# Side-chain swaps in a minibinder against a viral ribonuclease H

The target is a viral ribonuclease H, or possibly one domain of it.

Target sequence: MYNIFTDGACRGNPGAASWAFVVYNSSGDEVGHKSGIDGLSTNNAMELEAILSALCHVATNADKYKSVGGVTIHTDSAFCVNVVTQWMDGWQANGWTKKSPGPIKNLEVIKKIHKYWHICGNTVGNVQLAKVAGHSGVRGNERADELCNIALDTMK

Starting binder sequence: RRRRRLTRTARNEAELRAVLREAYELARRYAPDGSADDFKAVVDFRDGGGTEVVIDILVPDDVELDQ

This is the structural model for those sequences.
């Protein structure tokens, strides 16, 4: 089973922003990573973008992830866990609307997450999203945070 | 203004930082307010091929960019 750690970072909210994910194989070795930069975004948007990018990577490599028994994607964002595990299926079934007033923020990214979440579930089978405590000393979470900070440093 | 995409490669962290900083300053140069708000980049670490950097910036319609 592989583990992917995701993170998003933002200097200000909104502000200069970044996202990253890092991939660990079953032995705990880092085997890949990817990051992105946005000149103006929000923390929640970057956390979502990191998860979307990880899901796209898993979908592109579905045969591999299935052959290794699946993948757990880790985030320190309770917001992202709520979107993926509790809210987005209901929003999709209701025409992408919510009961409270106003539009769903980050809807474009969330639609893509919904698509790739279900593609990954159908093609890999064992795909999980787990909450990790922010700044908890977990190696993969610290590595994703480091990648975000490296990306943000290019905008100083 | 229109979105323009540039693709670069970097062999190490120093080249990566240089590529990103140059693109960031270019985005600021063409922004009406001098900000980098429209700057976006994706850094993709590839086996055996170095790091690929895809950059998206907004520039005036009549501006030509070097590759």
């Amino acid at each position: 089973m592989y583990n992917i750690f995701t993170d998003g970072a933002c200097r200000g909210n909104p502000g200069a922003a970044s996202w990253a994910f890092v991939v660990y194989n079953s032995s705990g070795d880092e085997v890949g990573h990817k990051s992105g930069i946005d000149g103006l975004s929000t923390n929640n948007a970057m956390e979502l973008e990191a998860i979307l990018s990880a899901l796209c990577h898993v979908a592109t490599n579905a045969d591999k992830y299935k052959s290794v028994g699946g993948v757990t994607i880790h985030t320190d964002s309770a917001f992202c866990v709520n979107v993926v595990t509790q809210w987005m299926d209901g929003w999709q079934a209701n025409g992408w609307t919510k009961k409270s007033p106003g539009p769903i923020k980050n809807l474009e990214v969330i639609k893509k997450i919904h698509k790739y979440w279900h593609i990954c579930g159908n093609t890999v089978g064992n795909v999980q999203l787990a909450k990790v405590a922010g700044h908890s000393g977990v190696r993969g979470n610290e590595r994703a945070d480091e990648l975000c900070n490296i990306a943000l440093d290019t905008m100083k | 203004r229109r979105r323009r995409r540039l693709t670069r490669t970097a062999r190490n962290e120093a080249e990566l930082r240089a590529v990103l900083r140059e693109a960031y300053e270019l985005a600021r140069r063409y922004a009406p307010d001098g900000s980098a708000d429209d700057f976006k980049a994706v850094v993709d670490f590839r086996d055996g091929g170095g790091t690929e950097v895809v950059i998206d910036i907004l520039v005036p319609d009549d501006v030509e960019l070097d590759q």

All structures are modelled, and each effect on binding comes from a calculation rather than an experiment.

## The strand and helix around target Ile37

The first mutant carries A41L. In the starting design, which serves as the initial reference, Ala41 lies in the binder's second strand, where it forms a backbone hydrogen bond with target Ile37 and rests against that residue. Where A41L is made, predicted affinity drops steeply. The mutant has no reliable bound pose, which suggests that leucine is too bulky for the space beside Ile37.

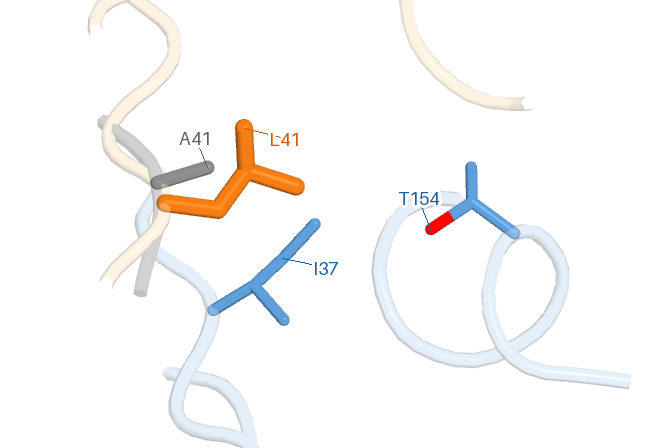
A41L is overlaid on the reference pose near target Ile37 and Thr154, with the old side chain in gray, the new one in orange and target residues in blue. These views use one predicted model apiece and draw its polar contacts as dashes; the text follows the consensus of the predictions, so the two can differ.

L20R alters the binder's first helix, where Leu20 sits against target Ile37 and Thr154. If this swap is applied, binding is expected to fall sharply. The model cannot place the mutant with confidence. Arginine probably brings a charge into a largely nonpolar patch that offers little to compensate for its lost contact with water.

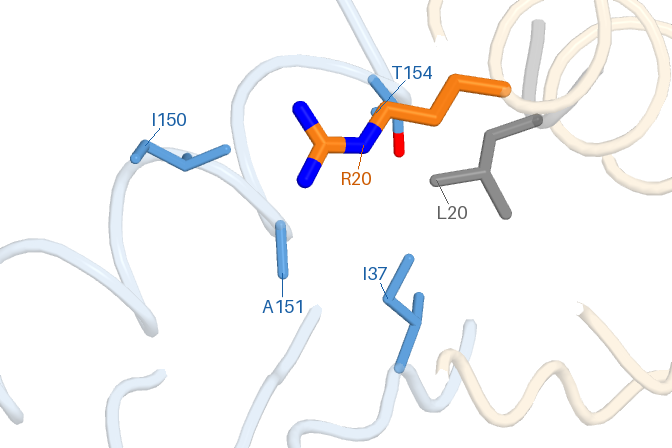
L20R is overlaid on the reference pose among target Ile37, Ile150, Ala151 and Thr154.

R21T/A41L combines the strand swap beside target Ile37 with a change at binder Arg21, a helix residue that hydrogen-bonds to the backbone of target Lys156. What happens to predicted binding is that it goes far down. No dependable pose emerges. Because A41L does this alone, the mutant says little about Thr21, except that it provides no rescue.

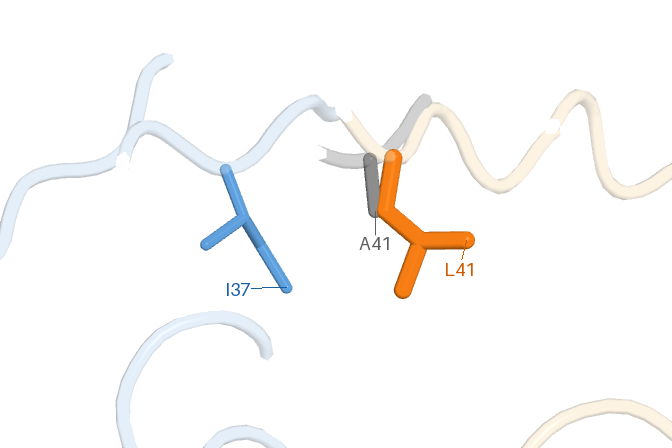
The A41L swap of the double mutant is shown with target Ile37.

V42A shortens a binder strand residue that lies against target Trp19 and Lys34. Where this swap is made, computed affinity falls a long way, and the binding mode becomes uncertain. Valine's branched side chain both covers target surface and favors an extended backbone, so alanine may weaken the packing and the strand together.

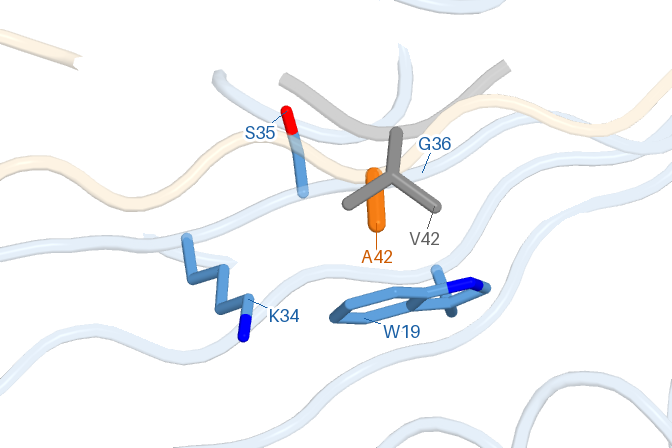
V42A is shown with target Trp19, Lys34, Ser35 and Gly36.

A41S adds a hydroxyl to the binder alanine that touches target Ile37. If it is applied, modelled binding goes down markedly. Ser41 keeps the backbone hydrogen bond, but neither it nor binder Leu20 now packs against Ile37. A polar group seems to disturb this nonpolar cluster. Taken with the leucine result, this suggests that position 41 needs to be both small and nonpolar.

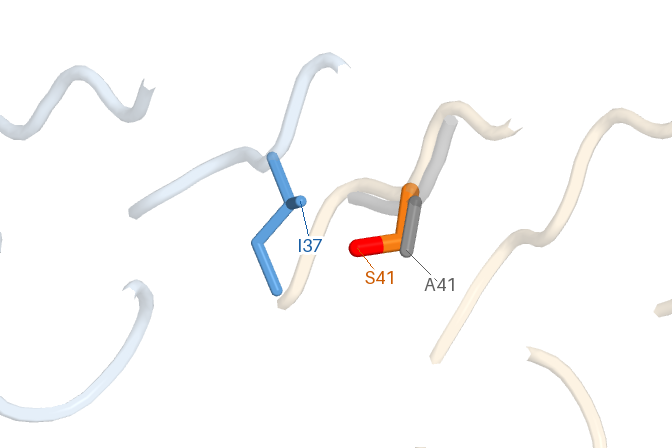
A41S is shown beside target Ile37.

## The binder loop and helix near the target's C-terminus

A36L enlarges a binder loop residue that only grazes target Gly39. What happens to predicted binding is that it stays about level, and the swap is not kept. Leu36 reaches target Met155, and binder Tyr24 gains hydrogen bonding to target Thr154, including its backbone. Meanwhile, binder Arg21 loses its bond to target Lys156 and binder Ala41 no longer packs against target Ile37. The gains and losses plausibly cancel.

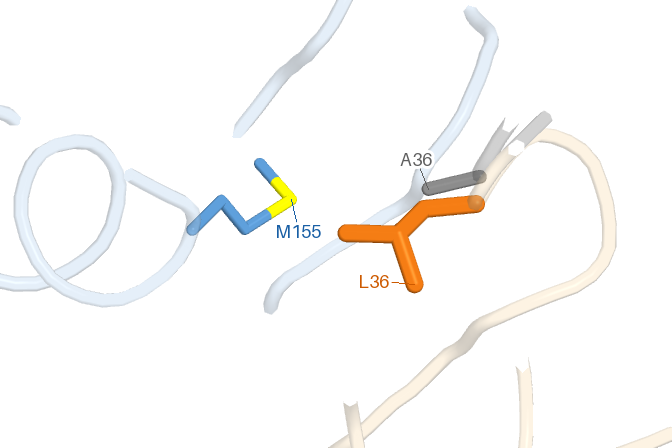
A36L is shown with target Met155.

L20K puts lysine in place of the binder leucine that contacts target Ile37 and Thr154. Where it is made, affinity is predicted to decline severely. As with arginine, the model finds no convincing pose. Lysine has a long hydrocarbon stem, but its charged tip apparently makes it a poor substitute here.

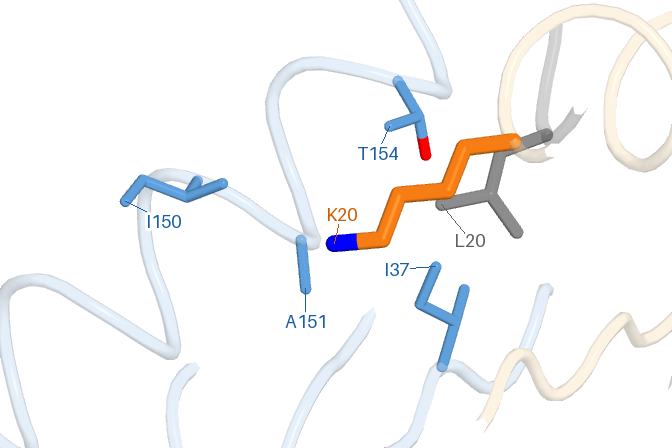
L20K is overlaid on the reference pose among target Ile37, Ile150, Ala151 and Thr154.

## The paired strands and the flanking helix

F45Y adds a hydroxyl to the ring at the far end of the binder's second strand, where Phe45 lies against target His33. If this swap is applied, binding is expected to go up, and the mutant becomes the reference. Tyr45 packs against the same histidine, so the contacts do not explain the gain. One possibility is that tyrosine preserves the aromatic packing while better suiting a partly exposed site.

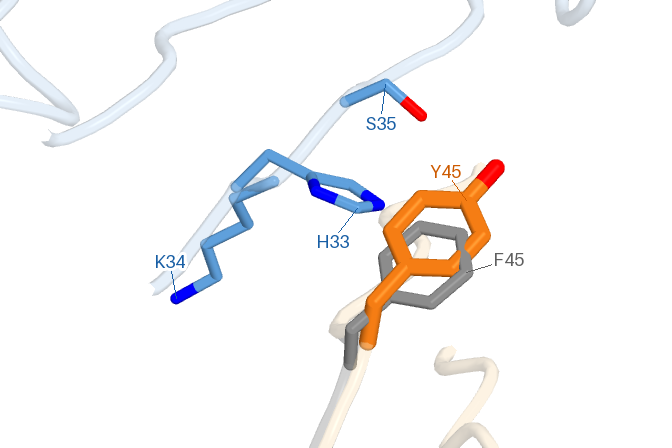
F45Y is shown with target His33, Lys34 and Ser35.

Y24N/K40E changes both helix and strand. In the new reference, binder Tyr24 rests on target Met155, while binder Lys40 only brushes target Ile37 and Asp38. What happens to computed binding is that it drops heavily. The complex has no trustworthy pose. Asparagine may be too short to cover Met155, and glutamate may be repelled by Asp38, but the two effects cannot be separated.

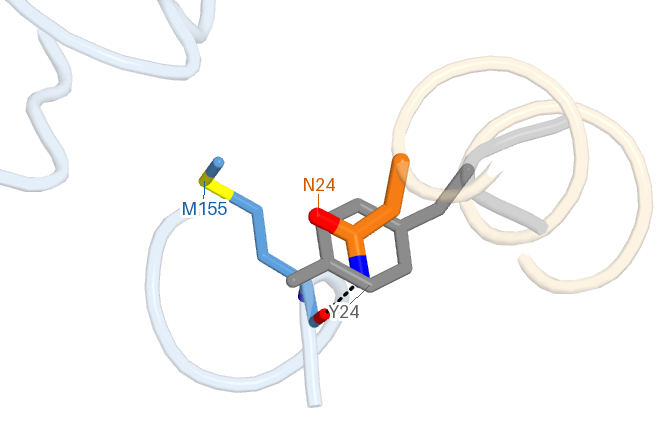
The Y24N swap of the double mutant is shown with target Met155.

L20D/V42A replaces binder Leu20, which contacts target Ile37 and Thr154, and binder Val42, which contacts target Trp19 and Lys34. Where both swaps are made, predicted affinity falls far below that of the reference. Again the binder cannot be placed reliably. Aspartate is probably ill suited to the nonpolar site at position 20, but V42A alone already causes a large predicted loss, so the share due to L20D is unknown.

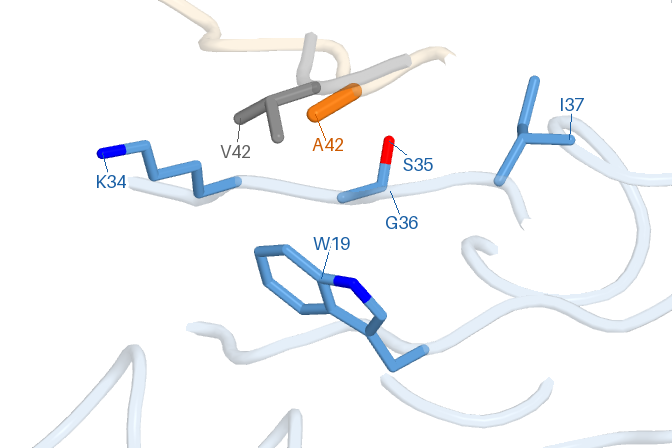
The V42A swap of the double mutant is overlaid on the reference pose near target Trp19, Lys34, Ser35, Gly36 and Ile37.

## The binder loop beside target Gly39 and Leu40

A36R introduces a long, charged side chain at the binder alanine that lightly touches target Gly39. If it is applied, binding is predicted to go down sharply. Arg36 packs against Gly39, and neighboring binder Asp37 loses its backbone hydrogen bond with target Leu40. Since leucine is tolerated at position 36, the charge or reach of arginine is a likelier cause than added bulk alone.

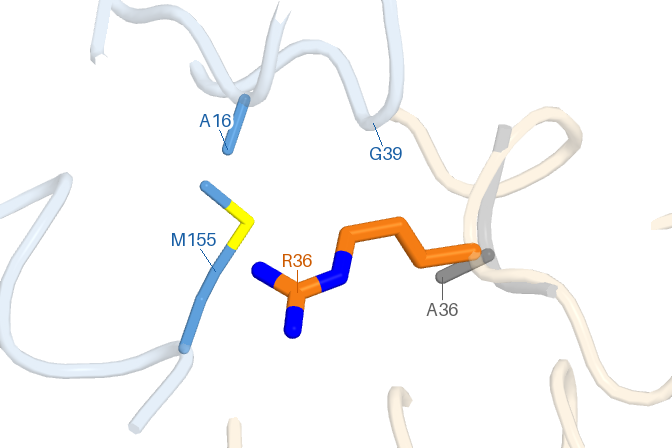
A36R is shown with target Ala16, Gly39 and Met155.

D37N removes the charge from binder Asp37, which packs against target Leu40 and shares a backbone hydrogen bond with it. What happens to modelled binding is that it stays roughly put, so the reference is unchanged. Asn37 retains the packing but not the hydrogen bond. Neither the charge nor that bond appears essential, which also means that losing the bond is unlikely to account for the A36R result.

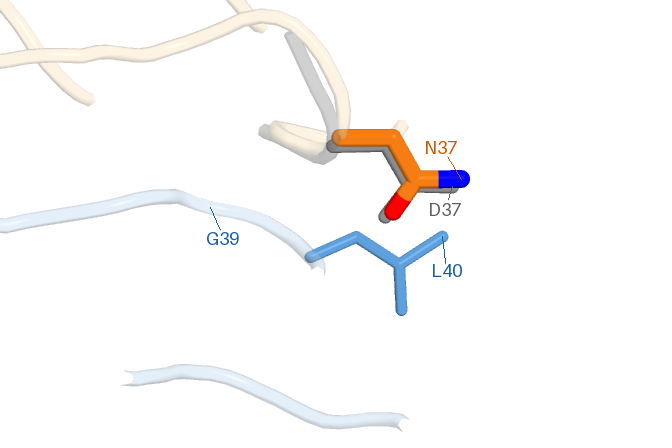
D37N is shown with target Gly39 and Leu40.

## The binder's first helix and its sheet

A23G/G49Q changes Ala23 in the binder's first helix and Gly49 in its third strand, neither of which touches the target consistently. Where these swaps are made, predicted affinity climbs, and the double mutant becomes the reference. The new residues also lack steady target contacts, but the interface shifts elsewhere. Binder Asp47 now packs against target Val31 and forms a backbone hydrogen bond with it, extending the strand pairing. Binder Asp37 gives up its bond to target Leu40, and binder Val42 its contact with target Trp19. The benefit is probably indirect, through the binder's own conformation, and cannot be assigned to either swap alone.

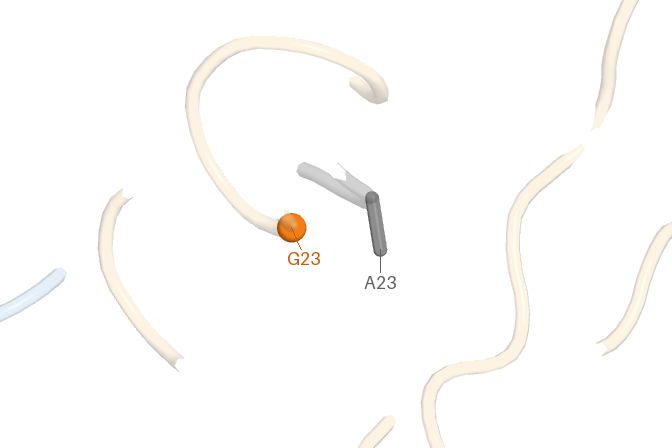
The A23G swap of the double mutant is shown, with no target residue close enough to be drawn.

A41L is next made in this reference, where binder Ala41 still hydrogen-bonds to and packs against target Ile37. If it is applied here, binding is expected to go down by a wide margin. This time a pose is obtained, and Leu41 keeps both interactions. Binder Gly34 gains a backbone bond with target Leu40, and binder Val42 regains target Trp19. The binder helix, however, loses the Arg17 salt bridge to target Asp153, the Leu20 contact with target Ile37 and the Arg21 bond to target Lys156. The larger side chain seems to fit only by pushing the helix away.

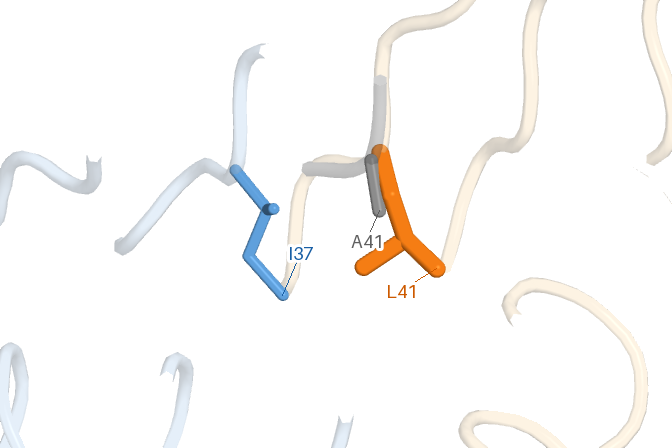
A41L is shown beside target Ile37.

Y24R replaces the binder tyrosine that lies across target Thr154 and Met155. What happens to predicted binding is that it holds about steady, and the swap is not carried forward. Arg24 still packs against Met155 and hydrogen-bonds to the Thr154 backbone, so a long side chain can apparently stand in for the ring. Elsewhere, contacts are traded. Binder Asp37, Lys40 and Val42 gain interactions with target Leu40, Asp38 and Trp19, respectively, while binder Arg21, Ala41 and Tyr45 lose interactions with target Lys156, Ile37 and His33.

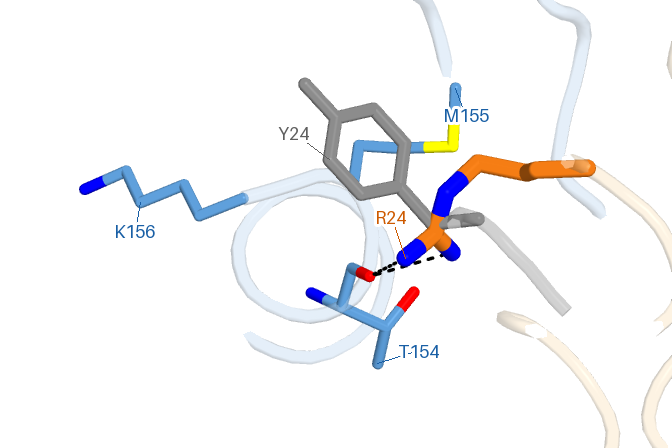
Y24R is shown with target Thr154, Met155 and Lys156.

F39Y adds a hydroxyl to binder Phe39, which sits in the loop just before the second strand, packs against target Ile37 and Met155, and forms a backbone hydrogen bond with target Gly39. Where this swap is made, computed affinity rises, and the mutant becomes the reference. Tyr39 preserves all of these contacts. In addition, binder Arg17 now packs against target Thr154, and binder Tyr24 against target Lys156. The hydroxyl has no evident target partner, so it may act by seating the helix more closely against the target's C-terminus.

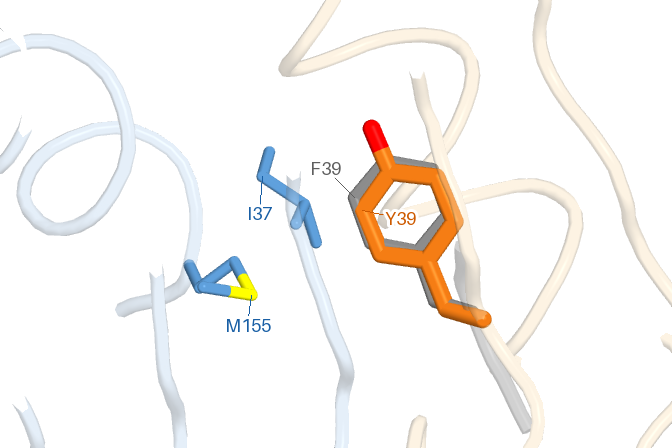
F39Y is shown with target Ile37 and Met155.

L20K is then made in the updated reference, in which binder Leu20 still meets target Ile37 and Thr154. If it is applied, binding is predicted to go down steeply. Once more there is no credible pose. The gains made elsewhere apparently cannot offset a charge in this nonpolar patch.

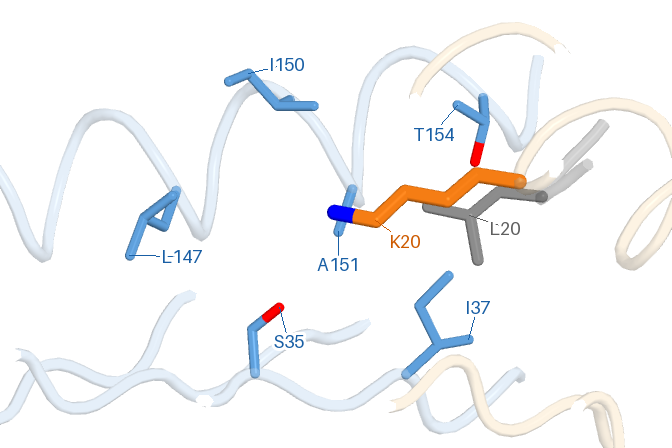
L20K is overlaid on the reference pose among target Ser35, Ile37, Leu147, Ile150, Ala151 and Thr154.

## What the target wants from a binder

The best design overall carries A23G/F39Y/F45Y/G49Q. It is predicted to bind far better than the starting design, and its interface is modelled with confidence.

Final binder sequence: RRRRRLTRTARNEAELRAVLREGYELARRYAPDGSADDYKAVVDYRDGQGTEVVIDILVPDDVELDQ

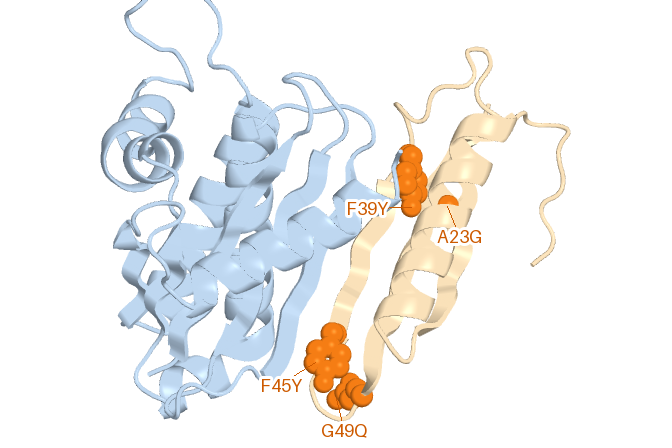
The final complex is shown with the target in pale blue, the binder in pale orange and the side chains that differ from the start as orange spheres.

The predictions favor a binder that pairs a strand with the target's sheet and lays a helix against its C-terminal end. Binder residues 39, 41, 43, 45 and 47 form backbone hydrogen bonds with target Gly39, Ile37, Ser35, His33 and Val31, respectively. Along this strand, valine is preferred to alanine at position 42, beside target Lys34, and tyrosine to phenylalanine at position 45, beside target His33. Binder Lys40 forms a salt bridge with target Asp38, although its contribution is not isolated.

The cluster around target Ile37 appears especially demanding. It favors nonpolar leucine at binder position 20, small nonpolar alanine at 41 and an aromatic ring at 39, with tyrosine ahead of phenylalanine. Along the helix, binder Glu13 and Arg17 contact target Ile150, and Arg17 also pairs with target Asp153. Position 24 accepts a large side chain, tyrosine or arginine, over target Met155. The loop has some latitude, tolerating leucine at 36 and asparagine at 37.

The predictions argue against a charge at binder position 20, added bulk or polarity at 41, alanine at 42, arginine at 36 and the Y24N/K40E combination. They favor keeping the nonpolar cluster intact while making conservative changes to the aromatic rings and exploring positions outside the direct interface.